Mutating a minibinder against the ATP synthase epsilon chain

A phenylalanine on a β-strand marks this site on the ATP synthase epsilon chain from Hyphomicrobiales. Around it lie other hydrophobic strand residues, a proline-containing loop and charged helical side chains.

Target sequence: MAEPFLFDLVTPSALLISEEVQQVVVPGQEGFFTMLRQHAPLMTTLKPGFLEVLKTSGETQRIYVRGGFADATPDSLTILADFAVPETELNADIIDEHIREAEAELEAAAGDMSKYPVAHKRVSDLHDVRRWIIPA

The binder has 67 residues and three helices, and starts as: SIEELEAMIRFVEMLVERYPDEEDLKEFLDELYEVKENPDEEKFEKVLKQFREIAPDFLFYLKEKQQ

Predicted complex (target, then binder):
């Protein structure tokens, strides 16, 4: 049994999760990383995707996040998410709205070399999420 | 990095919108905007440290409000 660490998942409107957990897989901008007790300090932005939370009970929970920020220390992980819902509450309407918002941001980023690659990747990542919840 | 700064700005903008009476949030947001307009490594590290201090206080505040 892995040693637990404190996991906080916060949105601007709510503290969604605040509990000790064994493991969280985080969709970081540079790729997924696995948070465990005594992880080296890490700060990164999030790509659209799923947090996978392994609770101390041994149960897992998946939570869709879009946008935000992860701050890991050796004994805690704080996720500040622009949007977050449990996988069981995620549907195509939510993802399609987020895709429309990301496409608008991509169009607004046209000609801006510092913003365009990130905006383009965000649209791509959201389509990957949509394929996940709506299998062919 | 600039991506991290922009993510902080978006999150704090949402906090200000949600909690319009919190003057400390508005002041912090203004500081973030200043760093974005005049990028400097020392200023960026300062706002990162401030952000980490604010986040625990807000987690506590949100937890109390939900109870």
């Amino acid at each position: 049994m892995a040693e637990p660490f404190l996991f906080d998942l916060v949105t601007p409107s709510a503290l969604l999760i605040s509990e000790e957990v064994q493991q969280v897989v985080v969709p970081g901008q540079e790729g997924f990383f696995t948070m465990l007790r005594q992880h080296a300090p890490l700060m990164t932005t999030l790509k659209p995707g799923f947090l996978e939370v392994l609770k101390t009970s041994g149960e897992t929970q998946r939570i869709y996040v879009r946008g935000g920020f992860a701050d890991a220390t050796p004994d805690s992980l704080t996720i500040l998410a622009d949007f977050a819902v449990p996988e069981t509450e995620l549907n195509a309407d939510i993802i399609d709205e987020h895709i429309r918002e990301a496409e608008a941001e991509l169009e607004a980023a046209a000609g801006d070399m510092s913003k365009y690659p990130v905006a383009h990747k965000r649209v791509s990542d959201l389509h990957d999420v949509r394929r996940w919840i709506i299998p062919a | 990095s600039i991506e991290e700064l922009e993510a902080m700005i978006r999150f704090v903008e949402m906090l200000v919108e949600r909690y319009p009476d919190e003057e400390d949030l508005k002041e912090f947001l203004d500081e973030l905007y200043e760093v974005k307009e005049n990028p400097d490594e020392e200023k960026f590290e300062k706002v990162l440290k401030q952000f980490r201090e604010i986040a625990p206080d807000f987690l506590f505040y949100l937890k109390e409000k939900q109870q």

All structures and outcomes here are computed from modelled complexes, not measured. Each mutant is made from, and compared with, the best design so far, called the working design. Residues belong to the binder unless marked as the target's.

Mutant 1. A7Q+R18E+L48R gives a large predicted gain. The starting design cannot be placed reliably on the target, whereas this mutant can. On helix 1, Q7 rests against target T45 and F69, and E18 meets target S13. On helix 3, R48 lies against target M43 and hydrogen-bonds to its backbone. Their contributions cannot be separated, and all three enter the working design.

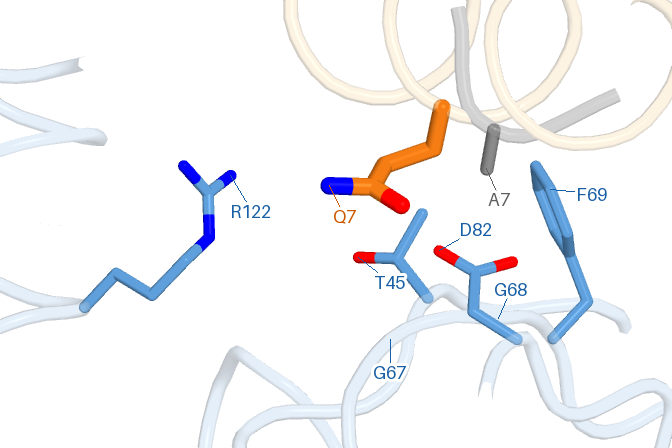
A7Q near target T45 and F69, with the old side chain gray, the new one orange and target residues blue. The close-ups each come from a single predicted structure, whose polar contacts are dashed; the description keeps to bonds found in a majority of the models.

Mutant 2. M8L+F58N lowers predicted affinity and is dropped. Position 8 touches target F69 either way. F58 covers target V10, T11 and P12, while the small, polar N58 finds no lasting partner, and the binder sits differently. Losing that hydrophobic cover is the likelier cause.

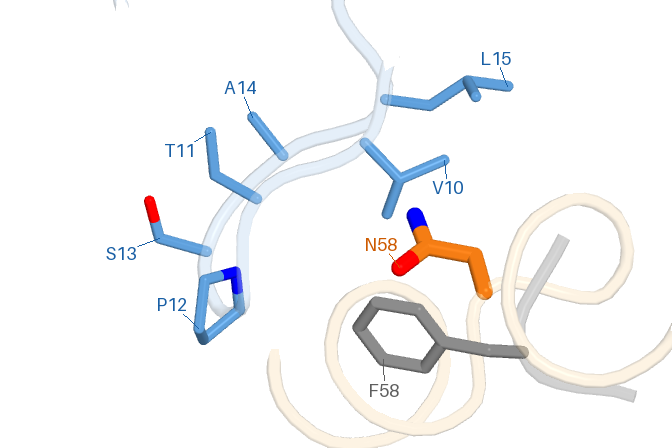
F58N beside target V10, T11 and P12.

Mutant 3. E6L+V12T+K36E is predicted to be advantageous. On helix 2, K36 puts a positive charge near target K115, and E36 replaces that repulsion with a salt bridge. L6 leans on the same lysine, which E6 only grazes, while position 12 stays off the interface. A better setting for target K115 plausibly explains the gain. All three mutations are kept.

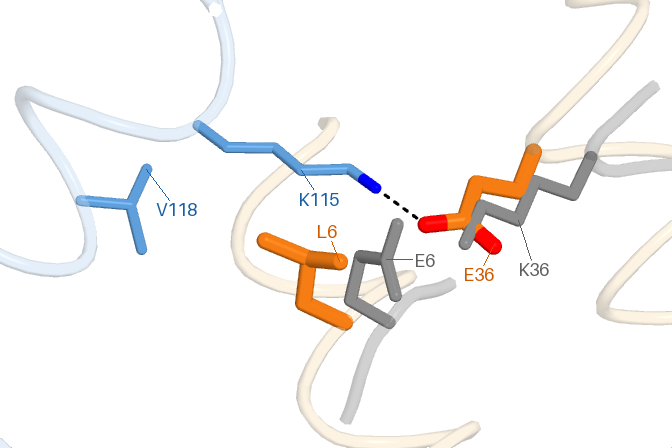
E6L and K36E with target K115 and V118.

Mutant 4. F11M+F51T+L59G brings a large predicted loss and is discarded. M11 retains the partners of F11, but T51 no longer reaches target L80, and G59 gives up nearly all the leucine's contact with target D8, V10 and L15. Neighbouring F58 also disengages. Shrinking these side chains probably hollows out the hydrophobic face of helix 3.

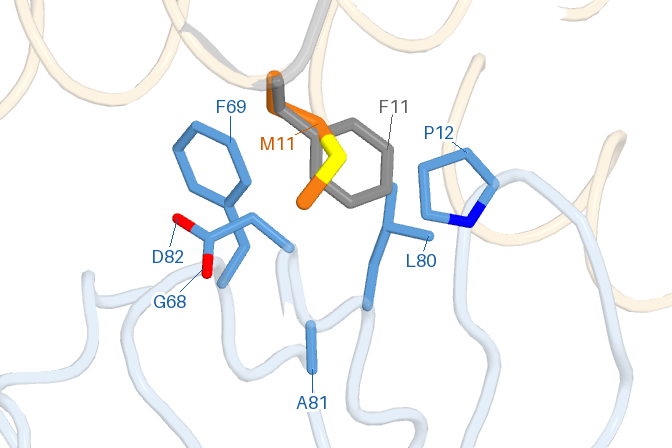
F11M among target P12, L80, A81 and D82.

Mutant 5. With E3N+M14V+Y19N, predicted affinity is much lower. N3 hydrogen-bonds to target Q29 instead of target T45, V14 falls short of target D82, and N19 loses the tyrosine's bond to the target P12 backbone. Q7 also loses a backbone bond, so the damage seems spread along helix 1. The working design stands.

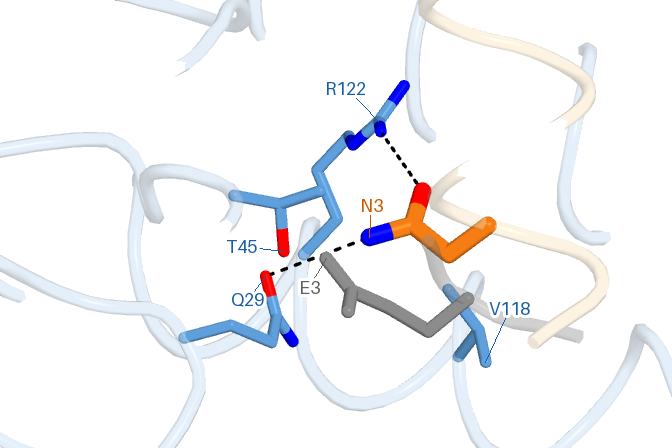
E3N near target Q29, T45 and V118.

Mutant 6. L6D+Q7Y+L62Y is predicted to be severely damaging and is dropped. No reliable placement remains, so the new contacts are unknown. In the working design, Q7 hydrogen-bonds to the backbone of target L46 and G68, L6 touches target K115, and L62 touches target A14 and L15. Tyrosine may not fit where the glutamine amide does, though any of the mutations could be responsible.

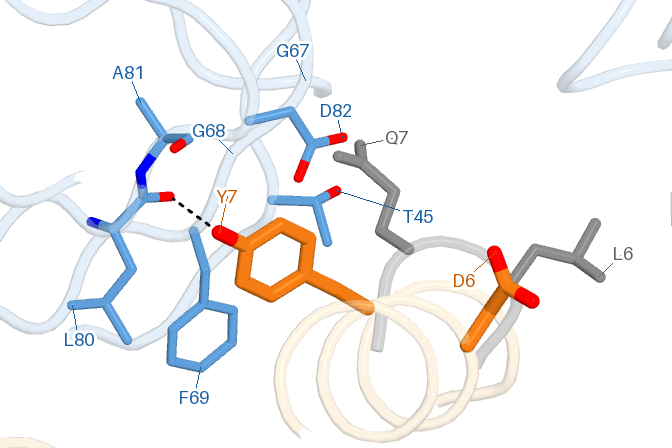
Q7Y and L6D with target T45, G68 and F69.

Mutant 7. R52M+F58H yields a predicted loss and is not kept. M52 stays against target M43 but cannot reproduce the arginine's salt bridge with target D71. H58 exchanges the phenylalanine's broad packing for a hydrogen bond to the target P12 backbone, apparently too little compensation.

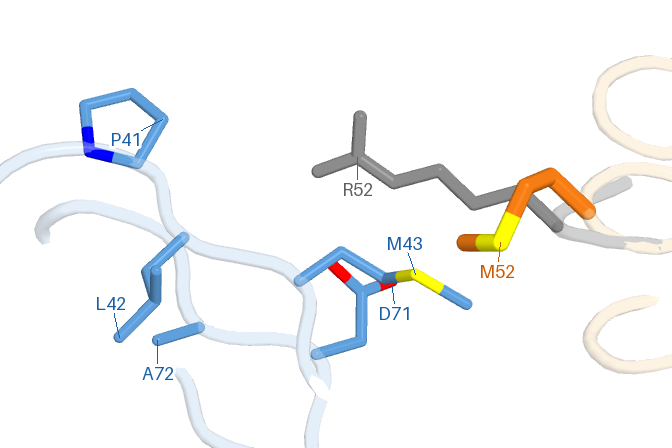
R52M beside target M43 and D71.

Mutant 8. R10Y+M14W sharply lowers predicted affinity and is rejected. Y10 touches target D82 and removes a repulsion with target R122, but forfeits the salt bridge to target E105. W14 keeps target P12 and loses target D82. E3 and Q7 both lose hydrogen bonds, suggesting that the bulky rings unsettle helix 1.

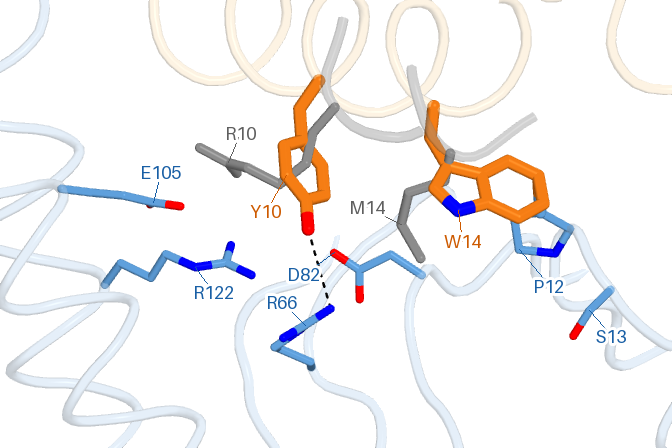
R10Y and M14W with target P12, D82, E105 and R122.

Mutant 9. For E18K+R52L, the predicted loss is large. L52, like methionine earlier, touches target M43 without pairing with target D71, which again points to that salt bridge. K18 still meets target S13, so the contacts do not reveal what the charge reversal costs, if anything. Neither mutation is kept.

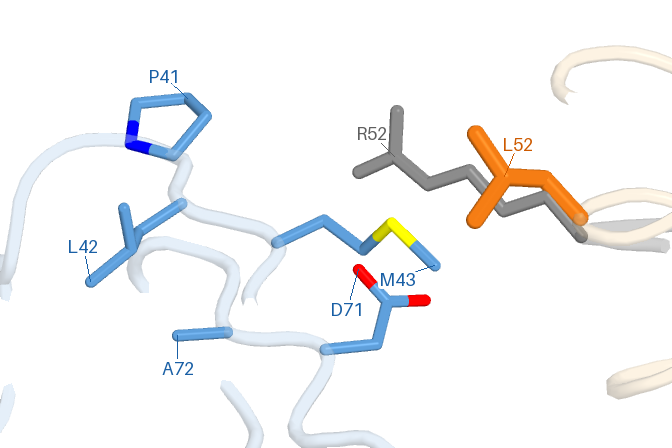
R52L beside target M43 and D71.

Mutant 10. E4Q+L15I is predicted to be damaging and is set aside. Q4 sits on target T45 just as E4 does. The β-branched I15 only brushes target P12, and Y19, F58 and L62 lose contacts nearby. A looser fit around this target loop may be the reason.

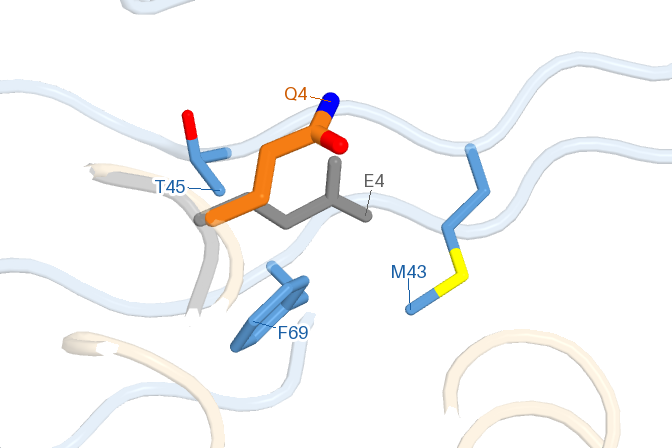
E4Q near target M43, T45 and F69.

Mutant 11. R10K+F11N+E18F has far lower predicted affinity and is discarded. K10 loses the bridge to target E105 yet stays near the positive target R122. N11 touches target F69 but vacates the patch formed by target P12, L80, A81 and D82, while position 18 moves from target S13 to P12. The whole binder shifts, as might follow from removing an anchor.

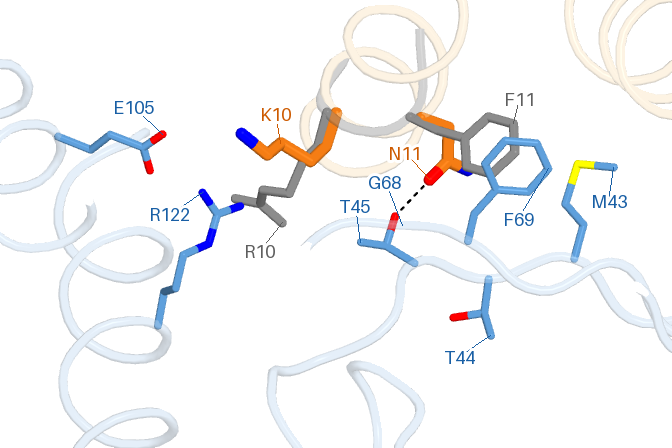
F11N and R10K with target F69, E105 and R122, the old binder overlaid on the new pose.

Mutant 12. M8L+P56K produces a large predicted gain, and both mutations join the working design. L8 touches target F69 as methionine does, and position 56 has no stable partner before or after. L62 gains target V10 while a few other contacts lapse, which hardly explains the result. Removing a proline may steady helix 3, but neither mutation is tested alone.

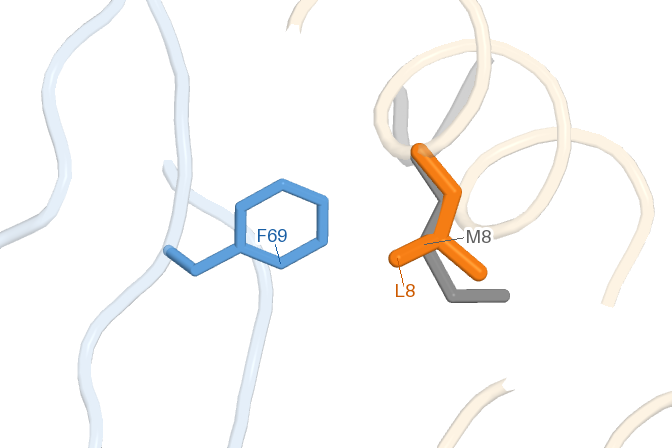
M8L beside target F69.

Mutant 13. Predicted affinity is lower for F11Y+M14L+R48S, which is dropped. Y11 keeps most of the phenylalanine's partners but not target F69, and L14 matches the methionine's contacts. S48 is out of reach of target M43, and R10 loses its bridge to target E105. Several small losses may be adding up.

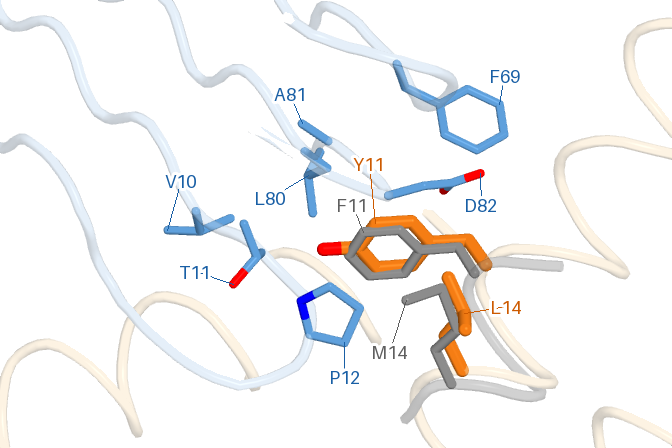
F11Y and M14L with target P12, F69 and D82.

Mutant 14. F11M+E18R+F58M results in a predicted loss. M11 lets go of target P12 and D82, M58 trades target V10 for L80, and R18 adds target P12. E3 also leaves target T45. The flexible methionines may fill this surface less well than the rings do. The working design is unchanged.

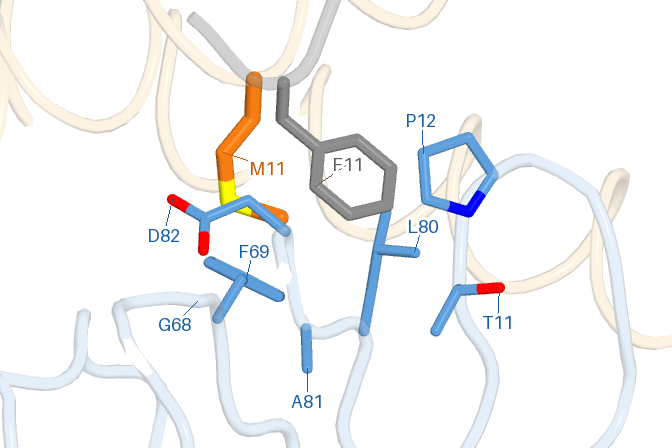
F11M among target P12, G68, F69 and L80.

Mutant 15. E3T+E4W+K63I is predicted to be damaging and is not adopted. W4 spreads across target M43, T45 and F69, and I63 finds target S13 and A14. However, the E3 hydrogen bond to target T45 and the K63 salt bridge to target D8 both disappear. The added packing seems not to repay these polar losses.

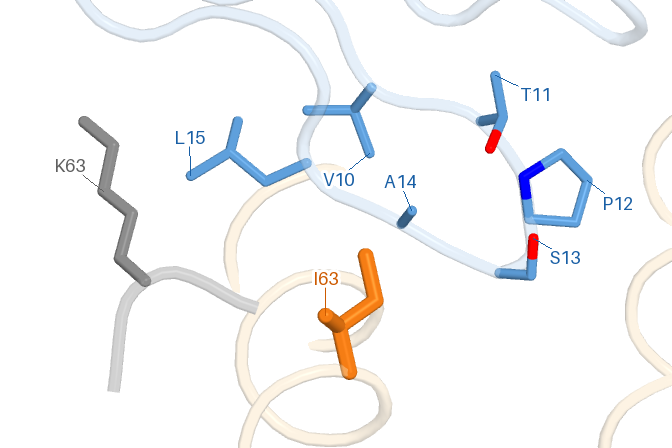
K63I near target S13 and A14, the old binder overlaid on the new pose.

Mutant 16. E3L+Q7L lowers predicted affinity and is rejected. The leucines preserve much of the packing, but their side chains cannot form hydrogen bonds. The links from E3 to target T45 and from Q7 to the backbone of target L46 and G68 vanish, probably leaving those polar groups covered without partners.

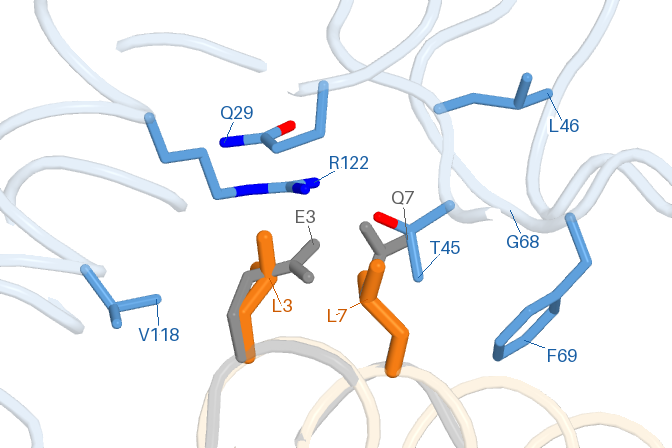
Q7L and E3L with target Q29, T45, L46 and G68.

Mutant 17. F58L+K63Y is predicted to be tolerated, with no clear change. L58 holds target V10 and P12 as phenylalanine does, suggesting that a ring is unnecessary here. Y63 gives up the bridge to target D8 and lies against target L15, perhaps an even exchange. The working design is retained.

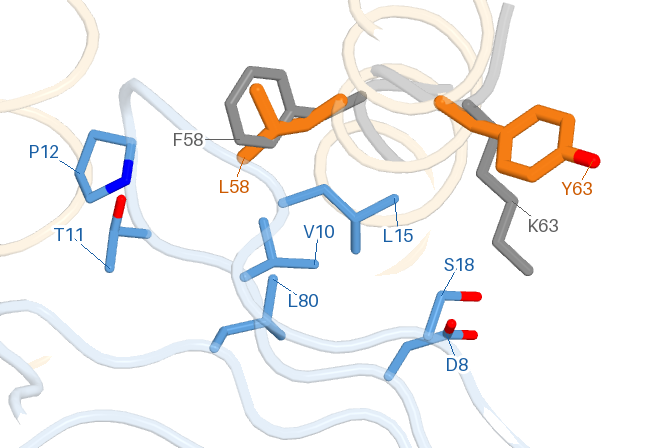
F58L and K63Y with target D8, V10, P12 and L15.

Mutant 18. F11W+M14N+Y19G gives a predicted loss and is dropped. W11 adds hydrogen bonds to the backbone of target L80 and A81 but leaves target F69. N14 loses target D82, and G19 loses the tyrosine's slight touch on target P12. Any benefit from tryptophan could be masked by its companions.

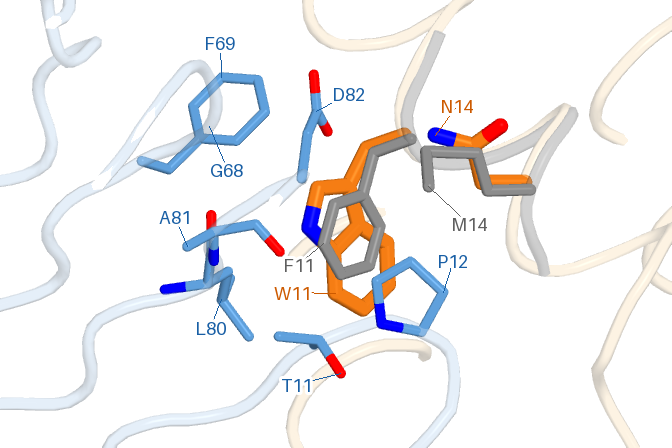
F11W and M14N with target P12, L80, A81 and D82.

The best design overall is mutant 12, which carries E6L+A7Q+M8L+V12T+R18E+K36E+L48R+P56K. Its interface is confidently modelled, and its predicted affinity is far higher than that of the starting design.

Final sequence: SIEELLQLIRFTEMLVEEYPDEEDLKEFLDELYEVEENPDEEKFEKVRKQFREIAKDFLFYLKEKQQ

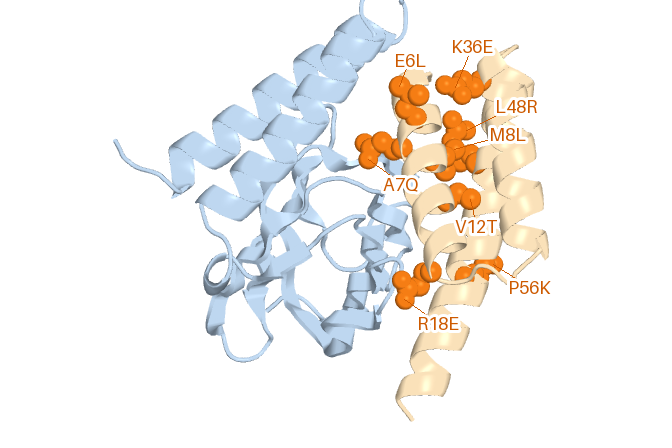
The final complex, with the target pale blue, the binder pale orange and side chains changed from the start as orange spheres.

The predictions favor a hydrophobic centre supplied by helices 1 and 3. F11 lies among target P12, F69 and L80, supported by L8 and F51 on target F69 and by M14 and L15 on target P12. Phenylalanine or leucine at 58, together with L59 and L62, covers the target stretch from D8 to L15.

Around that centre they favor matched polar groups: a glutamine at 7 for the target backbone, E3 for target T45, and salt bridges from R10, E36 and R52 to target E105, K115 and D71, respectively. A long side chain at 48 reaches target M43, while the K63 bridge appears replaceable.

Because the mutations come in groups, these preferences are inferences. The predictions argue against small or polar replacements in the hydrophobic centre, against trading hydrogen bonds at 3 and 7 or the charge at 52 for packing alone, and against a positive charge facing target K115. Proline at 56 may also be worth avoiding.